# Minibinder variants against a Wohlfahrtiimonas dehydratase

The target was the 3-hydroxy-fatty acyl-ACP dehydratase from Wohlfahrtiimonas.

Target sequence: MYQSIEHYLPHKAPMILLDQVVDCADDFTRCEVTVTDDGVLAPFLTVDGLPAWFFVEIMAQTVGVWNGLRLEKVARSPAIALLLGIRNFVTDVDYAARNDHLIVRSDMVLFDEVLSNFKCELSLNGAIVASANIVAYEASTQQLTQFSN

Starting binder: NNDWEVEPETIDDPNPDAKDDEKETEEEKKIVASTVAYFDEKTDRIVIIVTITDRKGNVTTHIARAKKKPQ

Modelled complex:
């Protein structure tokens, strides 16, 4: 049983776009979101639904959930910042229609303790329609302070 | 329905706060997208900014903002 998405992300409502964790293991995380008129995405829906450029943030948050799940196993809170590089974003659709069910799966292809590389796929009603490669690295508080100076 | 209403989109640079990392070499075109999502507590707005670079190197910045609907 998984806690709410907010537990695993540094984001706070209303900025959490994912509905819940479906399942996970050490090397993948799968989350879901339904495009509804009563969710955080609702103000951004057009007549055709949710513009596909939102898939980029949805995928990024799914990687963040993987990280939060991993940190929970070792009793650490989520990092303040998880820096993301996103490459090869492609999408076959311009919109996800209202009531479409999105499944987002991130598969880790490389991890050392600082850097991880993911292949992310977004399915719309059971068909994969978008993908990206995401590189994630955890910034420490000391690193963030160093950059702020 | 929801209590949030979309505001007119403005075309700005990506969120300045999101760019404080080193610039990477763009000639490889290795970063295709970036994303920032936050809630602006001063103005009670949801802000989502996504930048996508196409194969030609053209950059499109999408900015979505929403605030509570007036009663």
């Amino acid at each position: 049983m998984y806690q709410s998405i907010e537990h695993y992300l540094p984001h706070k409502a209303p900025m959490i776009l994912l509905d819940q964790v479906v399942d996970c293991a050490d090397d993948f995380t799968r989350c879901e979101v339904t495009v509804t008129d009563d969710g955080v995405l609702a103000p951004f829906l057009t007549v055709d639904g949710l513009p596909a450029w939102f898939f980029v943030e949805i995928m990024a948050q799914t990687v963040g959930v993987w990280n939060g799940l991993r940190l929970e196993k070792v009793a650490r809170s989520p990092a303040i910042a998880l820096l993301l590089g996103i490459r090869n974003f492609v999408t076959d659709v311009d919109y996800a229609a209202r009531n479409d069910h999105l499944i987002v799966r991130s598969d880790m292809v490389l991890f050392d303790e600082v850097l991880s590389n993911f292949k992310c796929e977004l399915s719309l009603n059971g068909a994969i329609v978008a993908s990206a490669n995401i590189v994630a690295y955890e910034a420490s508080t000391q690193q963030l302070t160093q950059f702020s100076n | 329905n929801n209590d949030w209403e979309v505001e007119p989109e403005t075309i700005d640079d990506p969120n300045p706060d999101a760019k404080d990392d080193e610039k990477e070499t763009e000639e490889e075109k290795k970063i295709v997208a970036s994303t920032v999502a936050y809630f602006d507590e001063k103005t009670d707005r949801i802000v989502i900014i996504v930048t996508i670079t196409d194969r030609k190197g053209n950059v499109t910045t999408h900015i979505a903002r929403a605030k509570k609907k007036p009663q």

Every structure and change in binding described here was computed, and none was measured.

## Val50→Ile + Ala66→Leu

Predicted affinity fell with Val50→Ile + Ala66→Leu, in the binder's third and fourth strands. Val50 had rested against target Trp53 and Val56, and Ala66 against target Pro43 and Phe44. The variant could not be placed reliably, so its contacts were unknown. Crowding was plausible, since both side chains grew, and the starting design was kept.

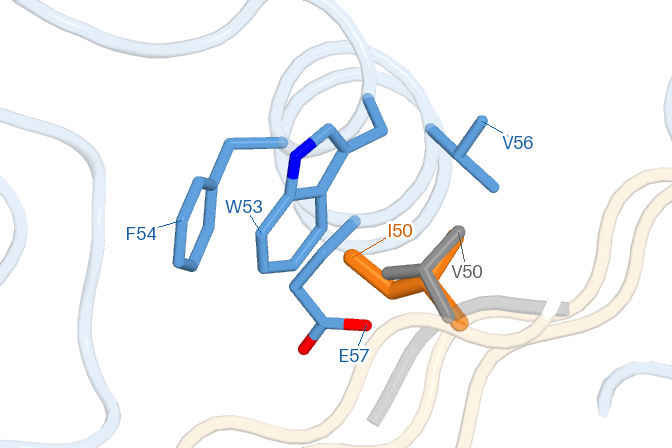
Val50→Ile, with the old side chain in gray, the new one in orange, and target Trp53, Phe54, Val56 and Glu57 in blue. Throughout, dashed lines are the polar contacts of just the one model drawn; the text follows the consensus of the predictions, so the two can differ.

## Ile31→Leu + Ala37→Val

Ile31→Leu + Ala37→Val, both in strand 2, was predicted to bind better and was carried forward. Ile31 had only grazed the target, whereas Leu31 made backbone hydrogen bonds with target Asn88 and Phe89 and lay against the latter. Val37 kept alanine's contact with target Glu57 and added Met15. Either longer strand pairing or better filling near that methionine could have helped.

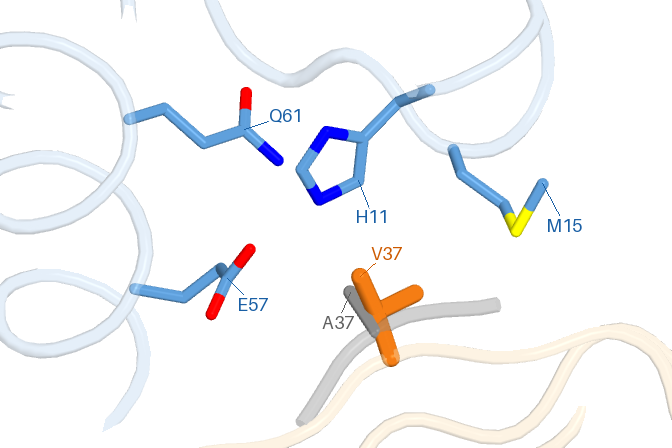
Ala37→Val among target His11, Met15, Glu57 and Gln61.

## Val32→Asp

The modelled interface improved with Val32→Asp, which became the best design so far. In strand 2, valine had by now been making only marginal contact with target Ile86 and Arg87. Aspartate settled against Arg87 and hydrogen-bonded to the backbone of target Asn88. A carboxylate probably suited this polar, positively charged spot better than a hydrocarbon, although no salt bridge appeared.

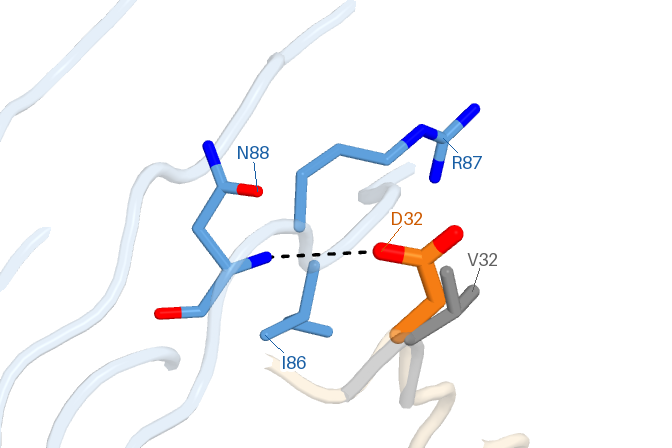
Val32→Asp beside target Ile86, Arg87 and Asn88.

## Val6→Ile + Val37→Trp

The calculation disfavored Val6→Ile + Val37→Trp. In strand 1, Ile6 firmed up a faint contact with target Pro43 and Phe44. Trp37 gave up valine's contact with target His11, but hydrogen-bonded to the Met15 backbone and reached Leu17, Val40, Phe44 and Phe54. The added contacts did not explain the drop, though fitting in so large a ring may have carried a cost.

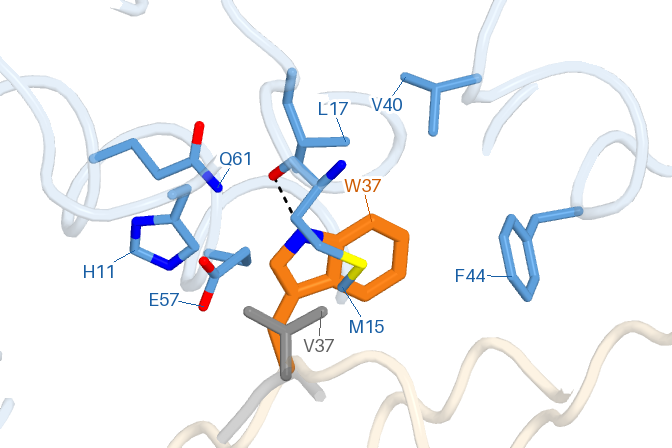
Val37→Trp with target residues including His11, Met15, Leu17, Phe44 and Glu57.

## Lys30→Arg + Ala64→Ile

Lys30→Arg + Ala64→Ile ranked far worse than the best design so far. In a binder loop, arginine met target Asn88 and Val90 just as lysine had. In strand 4, Ile64 added target Phe54 to alanine's partners, Phe44 and Trp53, while binder Ala66 lost touch with Phe44. The branched side chain may have propped the strand away from this aromatic patch, but it was not tested alone.

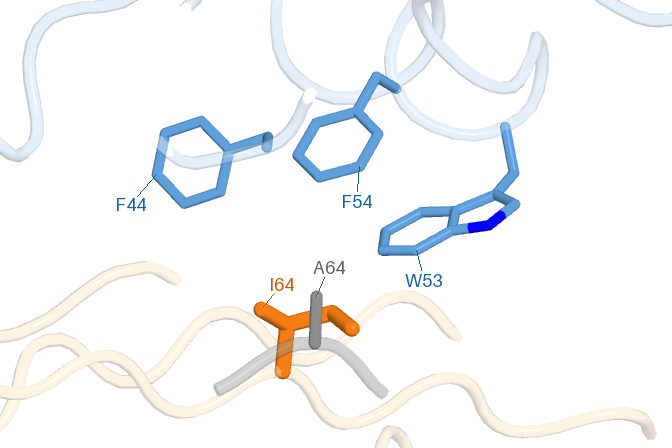
Ala64→Ile facing target Phe44, Trp53 and Phe54.

## Asn1→Lys + Trp4→Met

Predicted affinity was about unchanged by Asn1→Lys + Trp4→Met, and the pair was not kept. The terminal Asn1 had brushed target Asp37, and Trp4 in strand 1 had leaned on target Pro43. Neither replacement held a consistent contact. Aromatic rings often sit well on proline, but this pairing appeared dispensable.

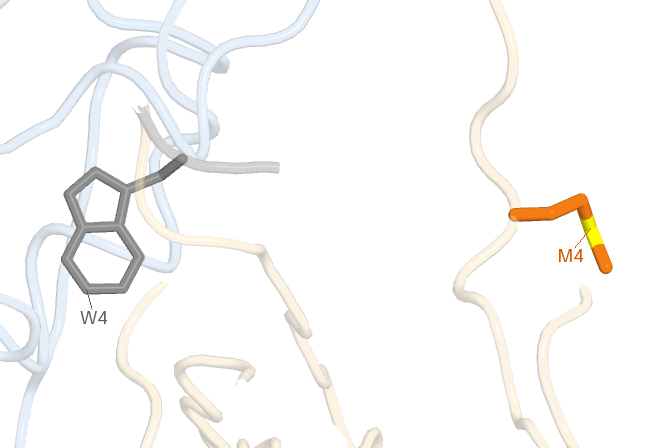
Trp4→Met, with the old binder overlaid on the new pose and no target residue near enough to draw.

## Tyr38→Ala + Ile63→Thr

The variant Tyr38→Ala + Ile63→Thr, in strands 2 and 4, was predicted to bind worse. Before and after, position 38 only skimmed target Met15 and position 63 target Trp53, so direct contacts offered no explanation. Trimming two good sheet-forming residues may have made the binder's own fold less secure.

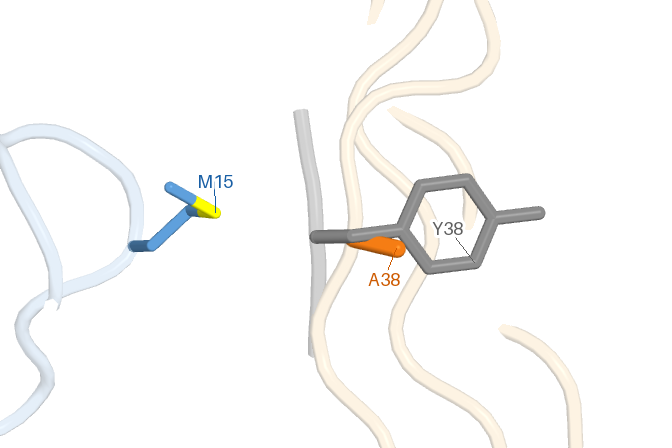
Tyr38→Ala near target Met15.

## Lys29→Asn + Asp32→Ile

With Lys29→Asn + Asp32→Ile, the modelled interface deteriorated sharply. Loop residue 29 lost only a glancing contact with target Phe89 and Val90. Ile32 lacked aspartate's hydrogen bond to target Asn88 and hardly reached Arg87, while binder Lys30 came away from target Asn88 and Val90. Together with the earlier valine, this suggested that a branched hydrophobic residue suited position 32 poorly.

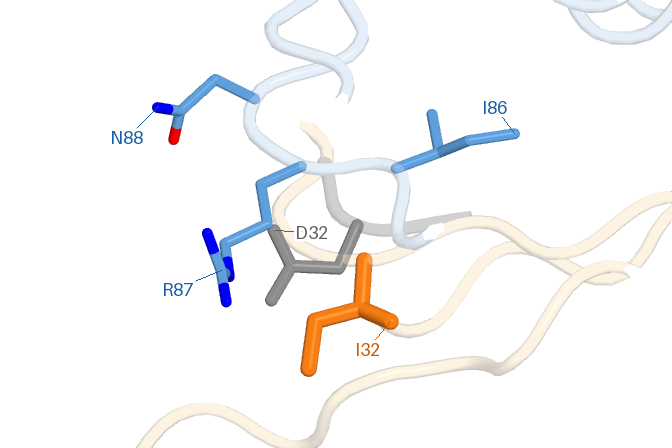
Asp32→Ile alongside target Ile86, Arg87 and Asn88.

## Asn1→Tyr + Lys30→Ile

Asn1→Tyr + Lys30→Ile ranked about level with the best design so far, which stayed in place. Tyr1 was as peripheral to target Asp37 as asparagine had been. Ile30 retained lysine's contact with target Asn88 and lost the one with Val90, so neither that contact nor the positive charge seemed essential.

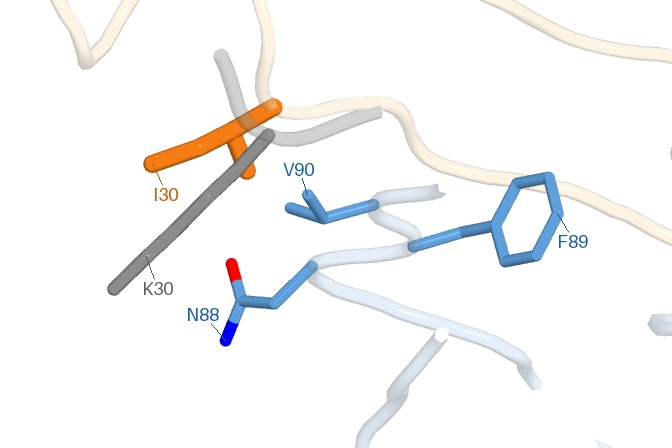
Lys30→Ile next to target Asn88, Phe89 and Val90.

## Phe39→Val + Ile48→Arg

Predicted affinity fell for Phe39→Val + Ile48→Arg. In strand 2, valine largely gave up phenylalanine's contacts with target Pro14 and Met15. In strand 3, Ile48 had sat among target Phe44, Trp53, Phe54 and Glu57. Arginine formed a salt bridge with that glutamate and hydrogen bonds to the backbone of target Pro14 and Met15. These may not have repaid the cost of stripping water from a charge in such hydrophobic surroundings, though the lost ring could also have mattered.

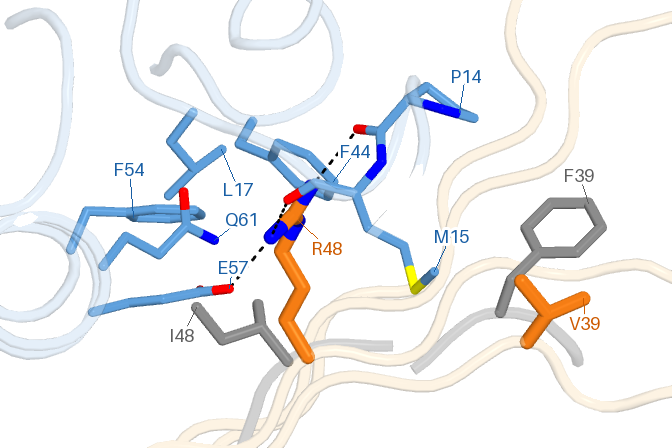
Phe39→Val + Ile48→Arg with target residues including Pro14, Met15, Phe44, Phe54 and Glu57.

## Val50→Met

On its own, Val50→Met was disfavored by the calculation. Methionine exchanged valine's contacts with target Trp53 and Val56 for one with Glu57, and binder Thr35 also lost its hold on Val56. A compact side chain seemed to fit this face of the target helix best, consistent with the earlier variant containing Ile50.

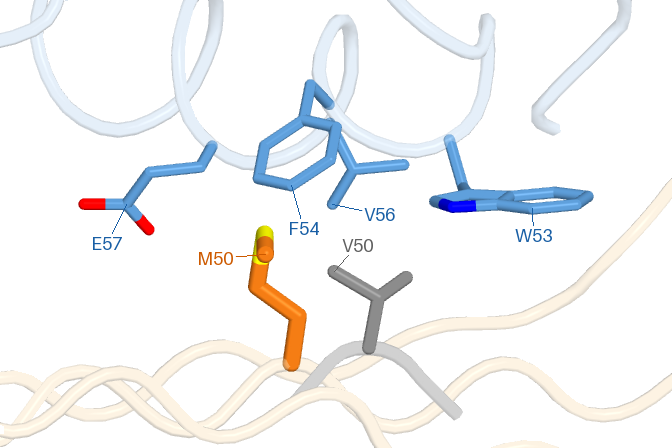
Val50→Met opposite target Trp53, Phe54, Val56 and Glu57.

## Ala66→Thr

Ala66→Thr ranked worse. Threonine touched target Pro43 and Phe44 as alanine had, but nearby binder Ala64 lost its contact with Phe44. Strand 4 probably lay too close to the target to accept extra bulk here, which would also fit the variant containing Leu66.

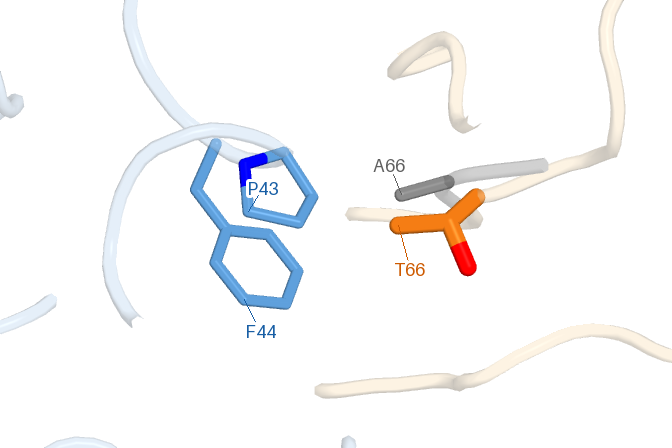
Ala66→Thr beside target Pro43 and Phe44.

## Leu31→Ser + Ile48→Leu

Predicted affinity rose with Leu31→Ser + Ile48→Leu, and both mutations were carried forward. Ser31 lost leucine's packing against target Phe89 but preserved the backbone hydrogen bonds to Asn88 and Phe89, so the strand pairing did not need a large side chain. Leu48 traded target Phe44 for Met15 while keeping Trp53, Phe54 and Glu57. Elsewhere, binder Asn2 and Val6 gained contact with target Pro43, and binder Trp4 with target Ala13.

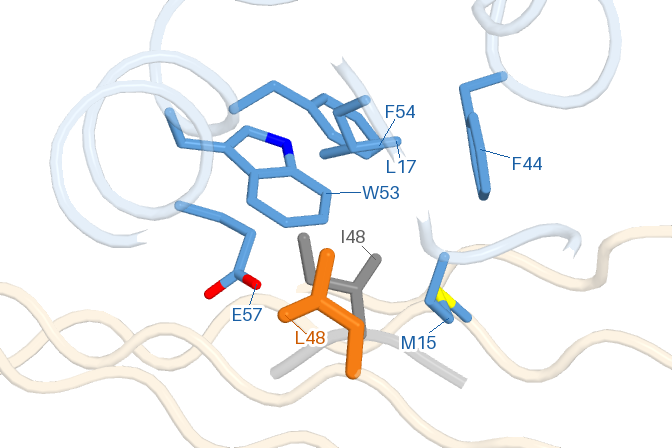
Ile48→Leu amid target Met15, Leu17, Phe44, Trp53, Phe54 and Glu57.

## Leu48→Ile

The reversal Leu48→Ile left predicted binding about the same, so leucine stayed. Isoleucine kept target Phe54 and met Leu17 and Phe44 in place of Met15, Trp53 and Glu57. The hydrophobic patch apparently accepted either isomer. That pointed to binder Ser31 as the likelier source of the preceding gain, although its contacts did not reveal why.

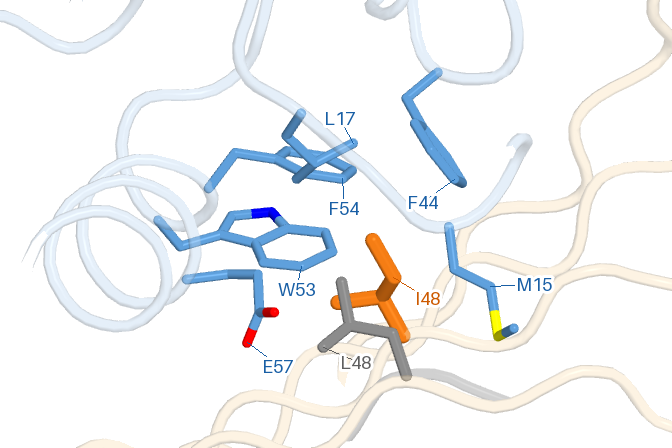
Leu48→Ile amid target Met15, Leu17, Phe44, Trp53, Phe54 and Glu57.

## Ser31→Val + Ala33→Leu

Ser31→Val + Ala33→Leu was predicted to bind far worse. Both original residues had paired binder strand 2 with the target strand, Ala33 through a backbone hydrogen bond to target Ile86 while nestling against Val56 and Ile86. No trustworthy bound arrangement emerged for the variant. Larger side chains may have kept the two backbones apart.

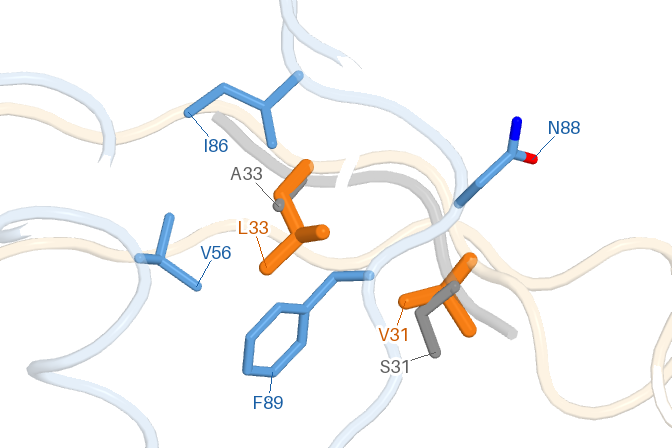
Ser31→Val + Ala33→Leu with target Val56, Ile86, Asn88 and Phe89.

## Ala33→Met

The calculation strongly disfavored Ala33→Met. Alanine's close fit against target Val56 and Ile86 again gave way to an uncertain placement, this time from a single mutation. Since even flexible methionine was not accommodated, position 33 probably had room for little more than a methyl group.

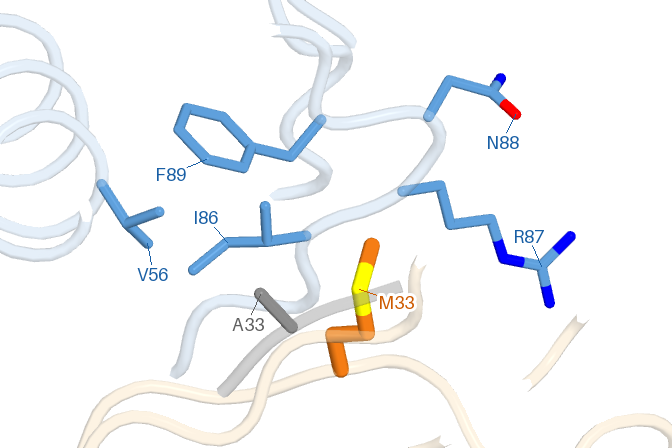
Ala33→Met near target Val56, Ile86, Arg87, Asn88 and Phe89.

## Ser34→Val

The modelled interface deteriorated with Ser34→Val, in strand 2. Serine had made only fleeting contact with target Val56 and Ile86, and valine only with Ile86. Valine generally favors strands, and this small contact change did not account for the result.

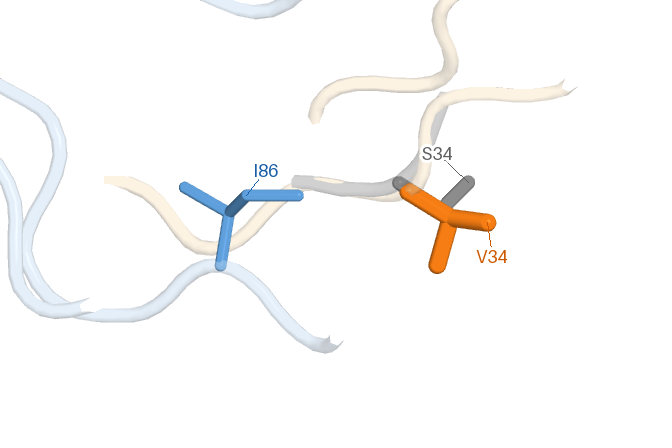
Ser34→Val near target Ile86.

## His62→Leu + Ile63→Phe

Predicted affinity fell steeply with His62→Leu + Ile63→Phe, in strand 4. Position 62 still lay against target Trp53, and position 63 still scarcely reached it. Farther away, binder Trp4, Val37 and Leu48 lost target Ala13, His11 and Met15, respectively, while other contacts formed with target Trp53 and Glu57. The binder may have shifted from the target's loop toward its helix, though neither mutation could be singled out.

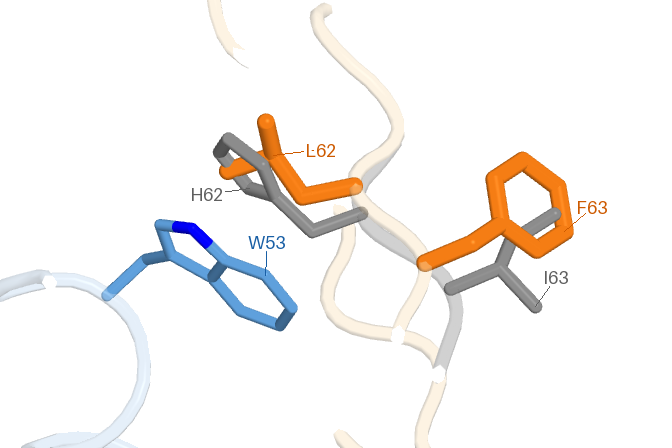
His62→Leu + Ile63→Phe beside target Trp53.

## Tyr38→Phe + Ile46→Tyr

Tyr38→Phe + Ile46→Tyr was favored by the calculation and was kept. Position 38 had no lasting target contact with either ring. In strand 3, Tyr46 retained isoleucine's contact with target Met15 and added Pro14, which binder Ala66 no longer touched. Binder His62 also gained a hydrogen bond to target Trp53. A broad aromatic face against proline and methionine was a plausible benefit, but the two mutations were not separated.

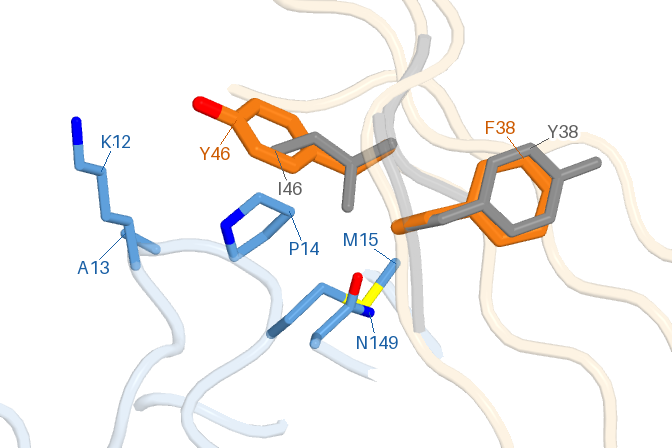
Tyr38→Phe + Ile46→Tyr with target Lys12, Ala13, Pro14, Met15 and Asn149.

## The final design and what the predictions favored

That last variant was the best overall and ranked far better than the start. It carried Ile31→Ser + Val32→Asp + Ala37→Val + Tyr38→Phe + Ile46→Tyr + Ile48→Leu, and its interface was predicted with confidence.

Final binder: NNDWEVEPETIDDPNPDAKDDEKETEEEKKSDASTVVFFDEKTDRYVLIVTITDRKGNVTTHIARAKKKPQ

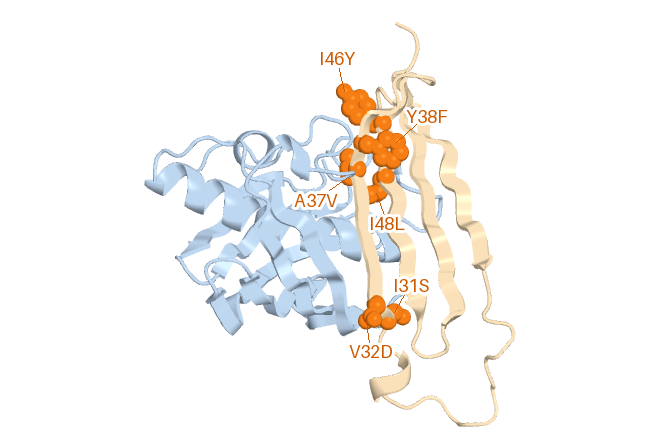
The final complex, with the target in pale blue, the binder in pale orange and side chains that differ from the start as orange spheres.

Along the target strand from Ile86 to Phe89, the predictions favored backbone pairing through binder positions 31 and 33. Serine sufficed at 31, aspartate was preferred at 32 beside target Arg87, and 33 did best as alanine. Farther along the binder strand, Thr35 supplied a hydrogen bond to target Glu57.

Across target Met15, Trp53, Phe54 and Val56, they favored moderately sized hydrophobic binder residues: valine at 37 and 50, and leucine or isoleucine at 48. The preferred design also placed a tyrosine at 46 against target Pro14 and Met15, and a hydrogen-bonding histidine at 62 against target Trp53, though neither was tested alone.

The clearest things to avoid were extra bulk at binder positions 33, 50 and 66, and valine at 32 or 34. Paired mutations also cautioned against enlarging Ala64, putting tryptophan at 37 or burying a charge at 48. Overall, predicted binding favored side chains small enough to let the binder's sheet lie close to the target, and additional contacts alone did not ensure a better design.